# Shaping a minibinder against an archaeal dihydrodipicolinate synthase

The target was 4-hydroxy-tetrahydrodipicolinate synthase from Candidatus Bathyarchaeota archaeon, possibly a single domain of it: MHYRRIAESIDIPVLIYNNPGRTGVNLETETVRRLAEIDNIVGIKDSSGDLTLTAQYIMECPREFAVLAGRDSLILATLLYGGKGAVAATANVAPKLIVGIYESFMRGDLEKARELQFKLLQLRLAFNLGTFPAVVKEAMTILKRPSGPARSPVSSLPEDKRQRLKSILKGIGLIED

The starting design was a 63-residue minibinder: MTKLAKRLPGLRPNAVFESEDPDFDEALVLFGPPPEPEPDATFRFRLVLGDDPVDVTFRYRDL

This is the structural model for those sequences.
């Protein structure tokens, strides 16, 4: 009921966000299905990590309601079930990699799509080297200057963590060496 | 075409949209071809987690 009141009180489209790790509870599929009938409620970001639930959202909601992967590791799986995209921090660091997952899937190259999904997973796991903002900032710095001198006055990661991040970026092909 | 994509006419295929909000650290990815590209297109939507709405403005990121 809160979502309907929020949608009816604003002019912009609403994306529902399911994240039981933050709310303590999943949005029930019947609730999401009813909300999807409201014109201004355009989709759901599902960060549950529960692909059965993701599949239920996709199966039971109208086709025009966008189900988006909220976990980077589940982008390909969500796409396979009929998901329409993602909301993910790794997309800031590796946008071509995520686009490559979709392009490979669309041409039927599932081996390549899985390879790229697992590269993205490696990047996602690297976010544990610090906070998301700090790791994203340092990754973007490394991508701009892969061979550059190490430290700026405003380093976002300790040097050992920065070197591990650089090694991961190299191993998944985002930088050369 | 999804209701989300209908609010974003002129999207580029395989679109990635970066946030203009410095406190929002995720990007939006939309799969599928848009009807037409629109340079400098931005859009805003409300992301609602329980009772906590966040309005985010996105812009196309040219790859």
């Amino acid at each position: 009921m809160h979502y309907r009141r929020i949608a009816e009180s604003i002019d912009i489209p609403v994306l529902i966000y399911n994240n039981p790790g933050r709310t303590g509870v999943n949005l029930e599929t019947e609730t999401v299905r009813r909300l999807a009938e409201i014109d201004n409620i355009v989709g759901i970001k599902d960060s549950s990590g529960d692909l059965t639930l993701t599949a239920q959202y996709i199966m039971e909601c109208p086709r025009e309601f966008a189900v988006l992967a909220g976990r980077d590791s589940l982008i390909l799986a969500t796409l396979l079930y009929g998901g329409k995209g993602a909301v993910a921090a790794t997309a800031n660091v590796a946008p071509k990699l995520i686009v490559g997952i979709y392009e490979s899937f669309m041409r039927g190259d599932l081996e390549k799509a899985r390879e790229l999904q697992f590269k993205l997973l490696q990047l996602r796991l690297a976010f544990n080297l610090g906070t998301f903002p700090a790791v994203v900032k340092e990754a973007m710095t490394i991508l701009k200057r892969p061979s550059g001198p190490a430290r700026s006055p405003v380093s976002s990661l300790p040097e050992d963590k920065r070197q591990r991040l650089k090694s991961i970026l190299k191993g998944i092909g985002l930088i050369e060496d | 075409m999804t209701k989300l994509a209908k609010r974003l006419p002129g999207l580029r295929p395989n679109a990635v949209f970066e946030s203009e909000d410095p406190d929002f650290d995720e990007a939006l990815v939309l799969f599928g071809p848009p009807p037409e590209p629109e340079p400098d297109a931005t859009f805003r939507f409300r992301l609602v987690l329980g009772d906590d709405p966040v309005d985010v403005t996105f812009r196309y990121r040219d790859l």

The site centred on two target strands, Val14 to Tyr17 and Gly85 to Ala88. Each paired through its backbone with a binder strand, the first with residues 44 to 49 and the second with residues 27 to 29. Binder loops reached the surrounding target loops and helices.

All structures and outcomes here came from a structural model and remain unverified by experiment. Each variant was built on the best design so far, the current lead, and compared with it.

## The strand beside target Leu15 and Tyr17

The first variant changed lysine 6 to arginine and leucine 49 to aspartate, and was predicted to bind about as well as the start. Binder Leu49 had rested against target Tyr17, Asn19, Arg22 and Thr23. Aspartate kept Tyr17 and formed a salt bridge with Arg22, so charge pairing may have offset the lost packing. Neither residue at loop position 6 held a steady contact. The starting design remained the lead.

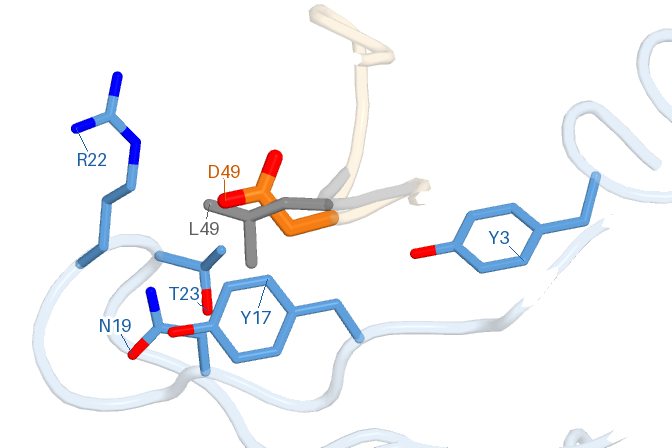
Leucine 49 to aspartate near target Tyr17 and Arg22, with the old side chain gray, the new one orange and target residues blue. Dashes in these pictures mark polar contacts in a single prediction; the text goes by what most predictions agree on, which may be fewer bonds.

Pairing lysine 6 to arginine with leucine 47 to phenylalanine also left predicted binding level. Binder Leu47 had touched target Leu15, Tyr17 and Lys45, whereas the ring lay against Leu15 and Val87, exchanging one set of neighbours for another. Binder Arg6 stayed free, and neither substitution was kept.

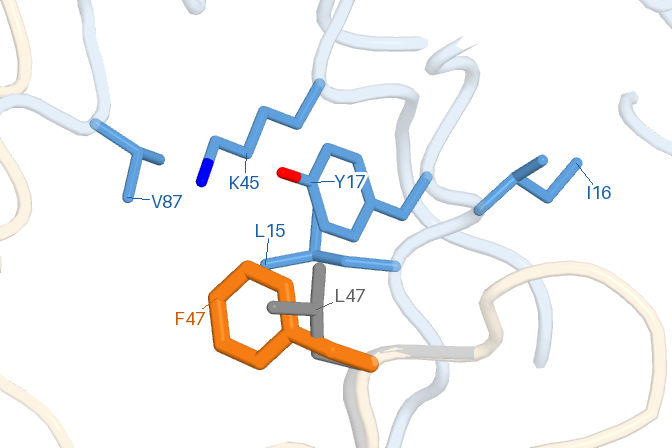
Leucine 47 to phenylalanine among target Leu15, Tyr17, Lys45 and Val87.

## The loops around target Asn92 and Pro95

Leucine 63 to isoleucine was predicted to be tolerated, without benefit. The binder's terminal residue still met target Pro95 and Lys96, giving up Val99 while its backbone gained a hydrogen bond to Lys96. Leucine stayed.

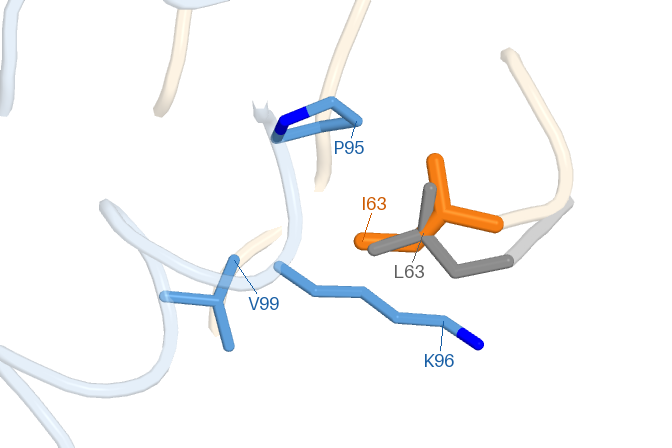
Leucine 63 to isoleucine beside target Pro95, Lys96 and Val99.

Together, lysine 6 to arginine, aspartate 25 to proline and phenylalanine 45 to leucine made no real difference by the score, and were set aside. Binder Pro25 preserved the loop's backbone hydrogen bond to target Asn92 and added contact with Phe132. Binder Leu45 covered target Pro13 and Leu15 as phenylalanine had, though nearby binder Leu47 lost target Tyr17 and Lys45. Binder Arg6 found no partner.

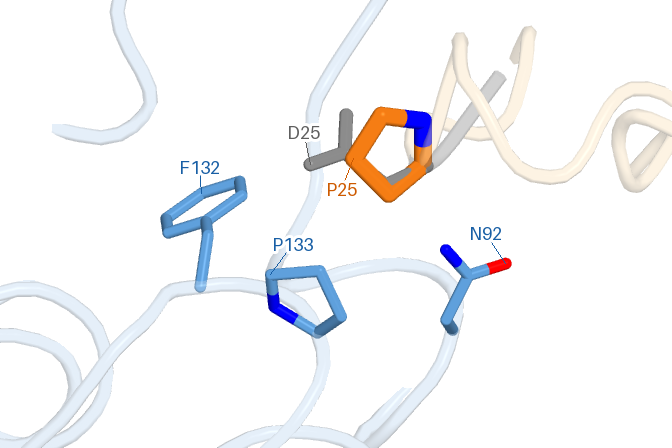
Aspartate 25 to proline near target Asn92, Phe132 and Pro133.

Predicted affinity held steady with aspartate 25 to serine alone, so the lead was unchanged. Serine brushed target Pro133 and retained the bond to Asn92. Because that bond used the binder's backbone, it could plausibly survive quite different side chains.

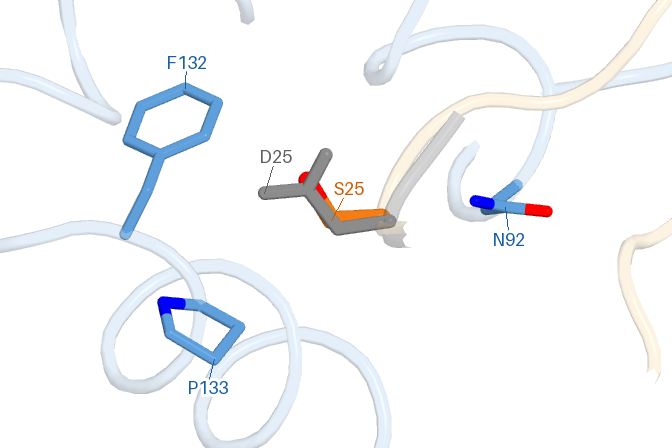
Aspartate 25 to serine near target Asn92 and Pro133.

## Around target Val87 and Ala88

A variant combining proline 34 to glycine with leucine 47 to phenylalanine was predicted to bind far more tightly, and became the current lead. Binder Phe47 again traded target Tyr17 and Lys45 for Val87 while keeping Leu15. Loop position 34 had no lasting target contact before or after. The same ring had brought no gain alongside Arg6, so contacts alone did not explain the jump. Glycine's flexibility may have helped the binder settle, but it was never tested alone.

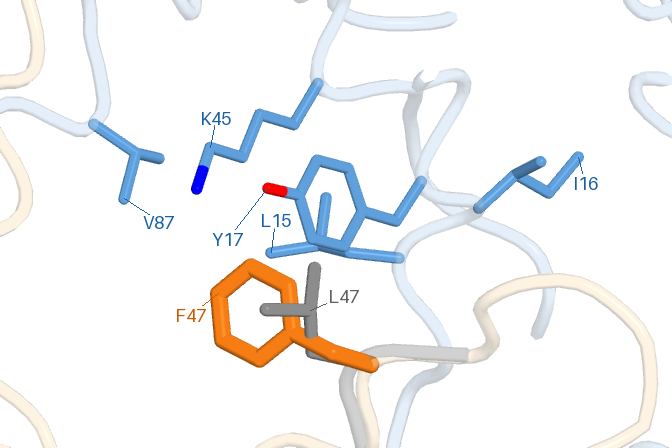
Leucine 47 to phenylalanine between target Leu15 and Val87.

Leucine 28 to methionine neither strengthened nor weakened predicted binding. On the binder strand, leucine had only grazed target Leu68, Ala86 and Val87. Flexible methionine sat more firmly on Val87, but the closer contact did not earn it a place in the lead.

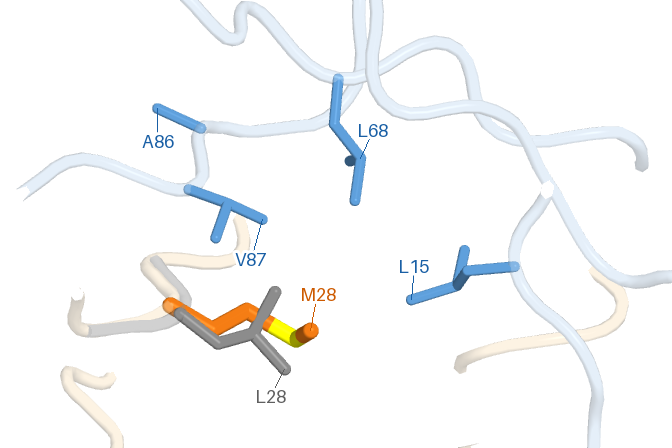
Leucine 28 to methionine near target Leu68, Ala86 and Val87.

With arginine 7 to alanine and alanine 27 to phenylalanine, the design was less likely to bind, by the model. Binder Arg7 had reached from its loop to target Pro13, Asn40 and Val42, with a salt bridge and hydrogen bond to Asp39. Alanine retained only Pro13. Binder Phe27 kept the backbone pairing with target Ala88 and contact with Ala91, and added Asn92, while binder Phe47 lost target Val87. Either the missing charge or the added bulk could have been responsible, and both substitutions were dropped.

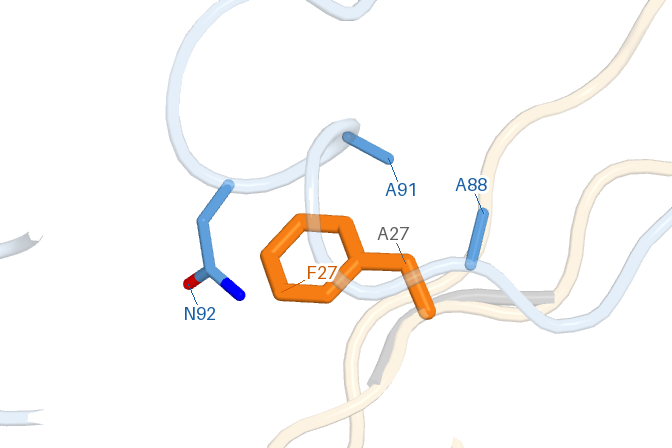
Alanine 27 to phenylalanine beside target Ala88, Ala91 and Asn92.

## Along target Ile10 to Tyr17

Changing phenylalanine 24 to tyrosine, arginine 46 to glycine and leucine 49 to isoleucine was predicted to weaken binding. Binder Gly46 still paired with the backbone of target Pro13 and Leu15, but lost arginine's contacts with Ile10, Ile12 and Val14. Arginine's long hydrocarbon stem can cover such nonpolar residues, and glycine also tends to destabilise strands. Meanwhile, binder Tyr24 loosened its hold on target Val87 and lost a backbone bond to Arg151, and binder Ile49 kept only target Tyr17 and Arg22. The blame could not be divided, and the lead stood.

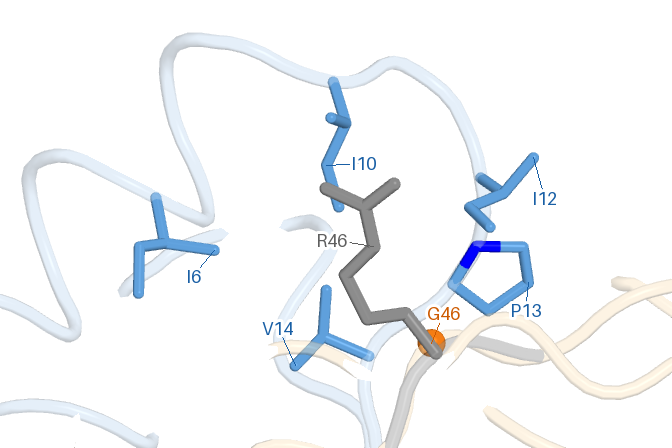
Arginine 46 to glycine beside target Ile10, Ile12 and Val14.

At the binder's tail, leucine 63 to isoleucine was tried on the newer lead and was again neutral by the score. This time isoleucine matched leucine's contacts with target Pro95, Lys96 and Val99, as might be expected of an isomer. It was not adopted.

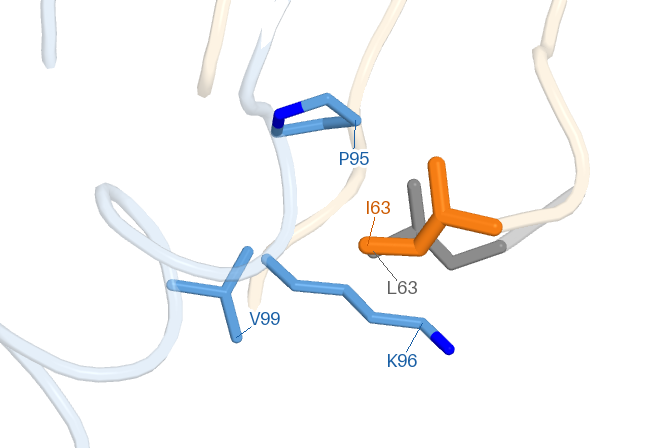
Leucine 63 to isoleucine against target Pro95, Lys96 and Val99.

Phenylalanine 47 to alanine was predicted to be damaging. The binder's ring had spanned target Leu15 and Val87, but alanine touched only Tyr17, and binder Phe24 also came off target Val87. This single substitution suggested that a methyl group was too small to cover the nonpolar surface across the two target strands. Phenylalanine stayed.

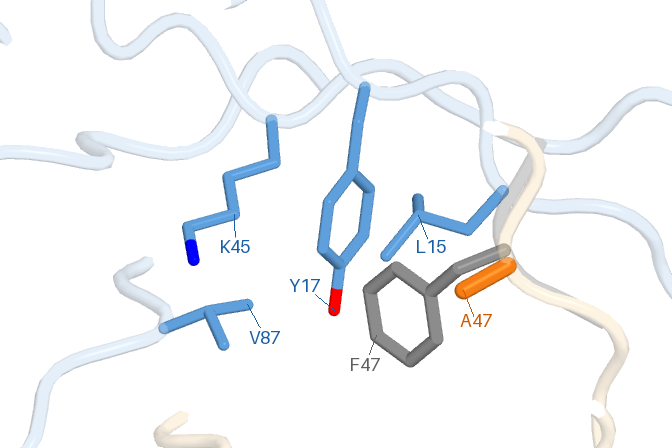
Phenylalanine 47 to alanine among target Leu15, Tyr17 and Val87.

The combination of threonine 2 to tyrosine, arginine 46 to glycine and phenylalanine 47 to tyrosine was inferior by the score and was discarded. Binder Tyr2 kept target Glu64 and Lys84 but lost Ala66. Binder Tyr47 stayed on target Leu15, left Val87 for Tyr17 and Lys45, and hydrogen-bonded to that lysine. Binder Gly46 again uncovered target Ile10, Ile12 and Val14, which made it a suspect common to both variants carrying it.

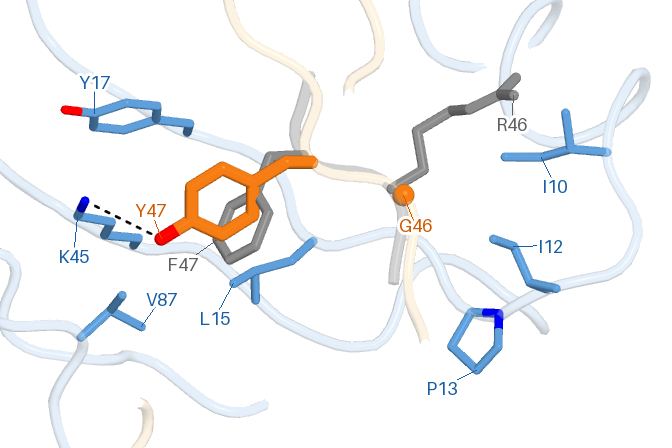
Arginine 46 to glycine and phenylalanine 47 to tyrosine, with target Ile10, Ile12, Leu15, Tyr17, Lys45 and Val87.

Phenylalanine 45 to leucine, by itself, was predicted to strengthen binding and was carried into the lead. Both side chains lay on target Pro13 and Leu15, and the binder even lost contacts elsewhere with target Leu79 and Val99, so the contacts offered no explanation. Perhaps the smaller residue fitted better near binder Phe47, which had been absent when Leu45 appeared in an earlier, neutral combination.

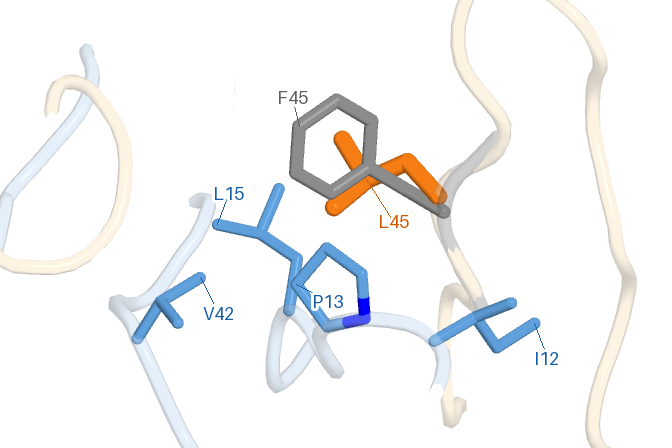
Phenylalanine 45 to leucine over target Pro13 and Leu15.

The model predicted weaker binding for glycine 32 to tryptophan with leucine 45 to isoleucine, and the lead was retained. Binder Gly32 had only skimmed target Tyr102, while tryptophan lay against Ala66 and Lys84. Binder Ile45 held target Leu15 but lost Pro13. Branching next to the backbone may have spoiled that fit, or the loop may have needed glycine's freedom.

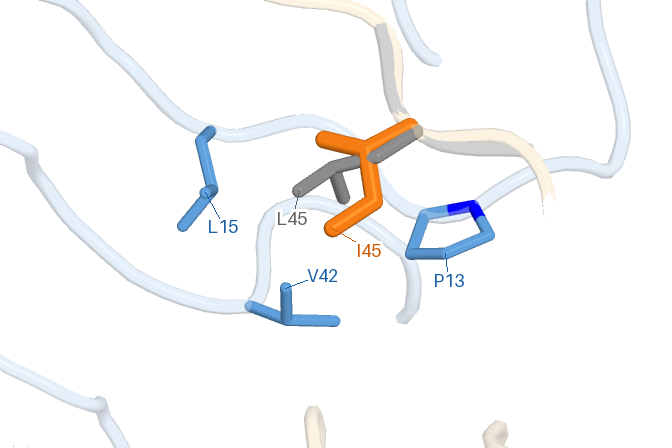
Leucine 45 to isoleucine near target Pro13, Leu15 and Val42.

## From target Glu64 to Tyr102

Threonine 2 to serine with lysine 6 to arginine was predicted to be tolerated, though it did not displace the lead. Binder Ser2 made only faint contact with target Glu64, Ala66 and Lys84, which threonine had touched firmly, and binder Arg6 remained unengaged. Close packing at position 2 therefore seemed dispensable.

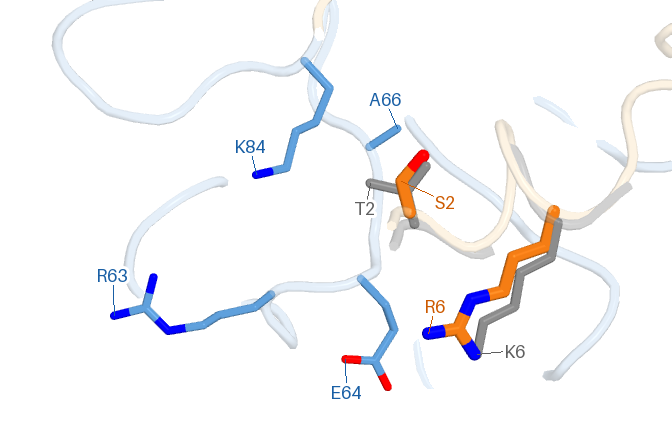
Threonine 2 to serine and lysine 6 to arginine, with target Glu64, Ala66 and Lys84.

A variant with phenylalanine 31 to threonine, phenylalanine 47 to tryptophan and arginine 61 to tyrosine was predicted to bind more weakly. Binder Phe31, in a loop, had nestled among target Ile75, Lys84, Gly85, Ile98 and Tyr102. Threonine kept the backbone pairing with Lys84, added a hydrogen bond there and reached Met106, but lost Gly85 and both isoleucines. Binder Trp47 retained target Leu15, Lys45 and Val87, and binder Tyr61 swapped a hydrogen bond to target Asn92 for one to Arg145. Vacating the hydrophobic patch at position 31 was a plausible but unisolated cause. None was kept.

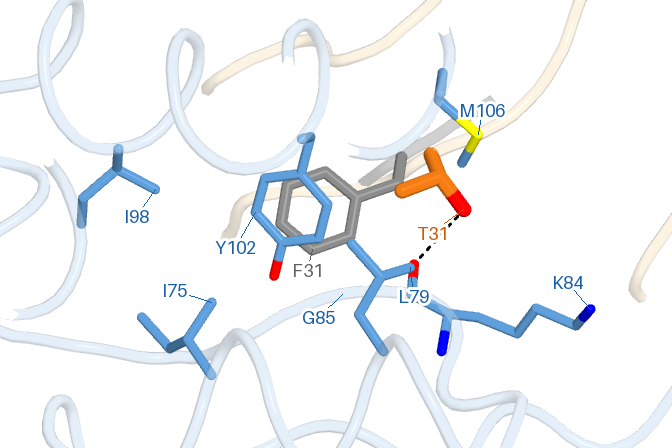
Phenylalanine 31 to threonine among target Ile75, Lys84, Ile98, Tyr102 and Met106.

## The charges at target Lys45 and Asp39

Arginine 7 to lysine, glutamate 26 to threonine and aspartate 51 to serine together made binding less likely, by the model, and were rejected. Binder Glu26 had formed a salt bridge with target Lys45 while lying along Val87, Ala88 and Ala89. Short, neutral threonine lost the bridge and most of that packing. Binder Lys7 kept its salt bridge with target Asp39 but not arginine's hydrogen bonds to Asp39 and Asn40. A new backbone bond from binder Ser51 to target His2 apparently did not compensate.

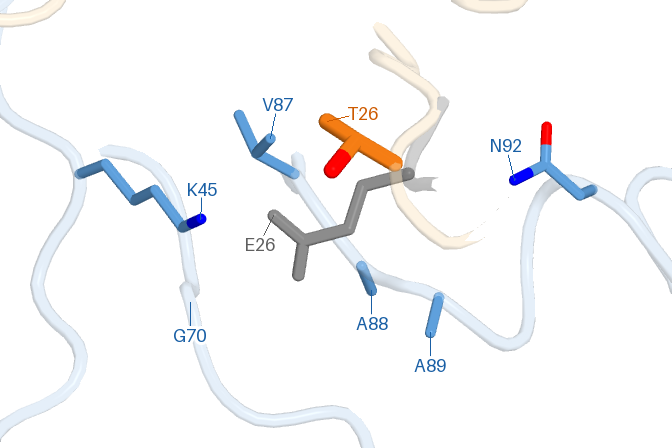
Glutamate 26 to threonine near target Lys45, Val87, Ala88 and Ala89.

On its own, lysine 6 to arginine left predicted affinity essentially unchanged. Binder Lys6 had lacked a steady partner, and arginine merely grazed target Glu64. The lead stayed as it was.

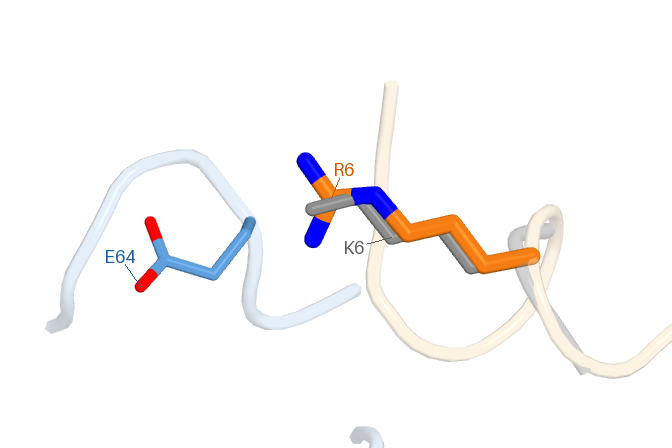
Lysine 6 to arginine near target Glu64.

Combining alanine 5 to glutamate, lysine 6 to arginine and glutamate 36 to lysine was predicted to be advantageous, and gave a new lead. Binder Arg6 now formed a salt bridge with target Asp39, while loop positions 5 and 36 stayed clear of the target. Binder Leu4, Arg7 and Leu8 gained target Leu68, Val42 and Pro13 respectively, and binder Thr2 released target Glu64 and Ala66. Since arginine alone had not helped, the other new charges may have repositioned this segment.

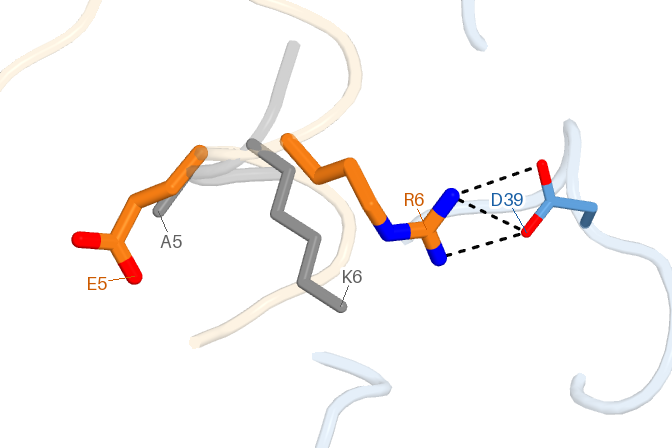
Lysine 6 to arginine and alanine 5 to glutamate, with target Asp39.

## What this target wants from a binder

That last lead was the best design overall: MTKLERRLPGLRPNAVFESEDPDFDEALVLFGPGPKPEPDATFRLRFVLGDDPVDVTFRYRDL

It differed from the start at Glu5, Arg6, Gly34, Lys36, Leu45 and Phe47, and was predicted to bind far more tightly, with a confidently modelled interface.

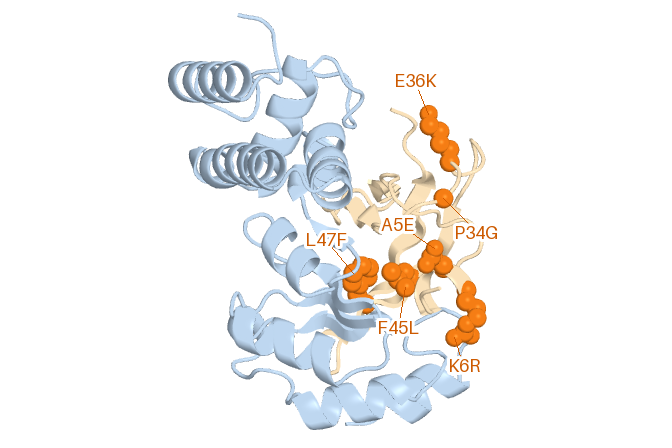
The final complex, with the target pale blue, the binder pale orange and the side chains that differ from the start as orange spheres.

The predictions favored a binder that paired with both target strands, through binder positions 27, 29, 46 and 48, and covered their nonpolar side chains. The clearest evidence supported leucine at 45, over target Pro13 and Leu15, and a sizeable hydrophobic residue such as phenylalanine at 47, reaching Leu15 and Val87.

Evidence from combined substitutions pointed to keeping binder Phe31 against target Ile75 and Ile98, and the long binder Arg46 over target Ile10 and Val14. It also favored complementary charges, with binder Glu26 facing target Lys45 and binder Arg6 and Arg7 facing target Asp39. Binder Glu5, Gly34 and Lys36 arrived with predicted gains despite making no steady target contact.

Binder positions 25, 28 and 63 tolerated the alternatives tried. The predictions argued against alanine at 47 and, less directly, against glycine at 46, trimming the side chains at 7, 26 or 31, and adding large rings at 27 or 32.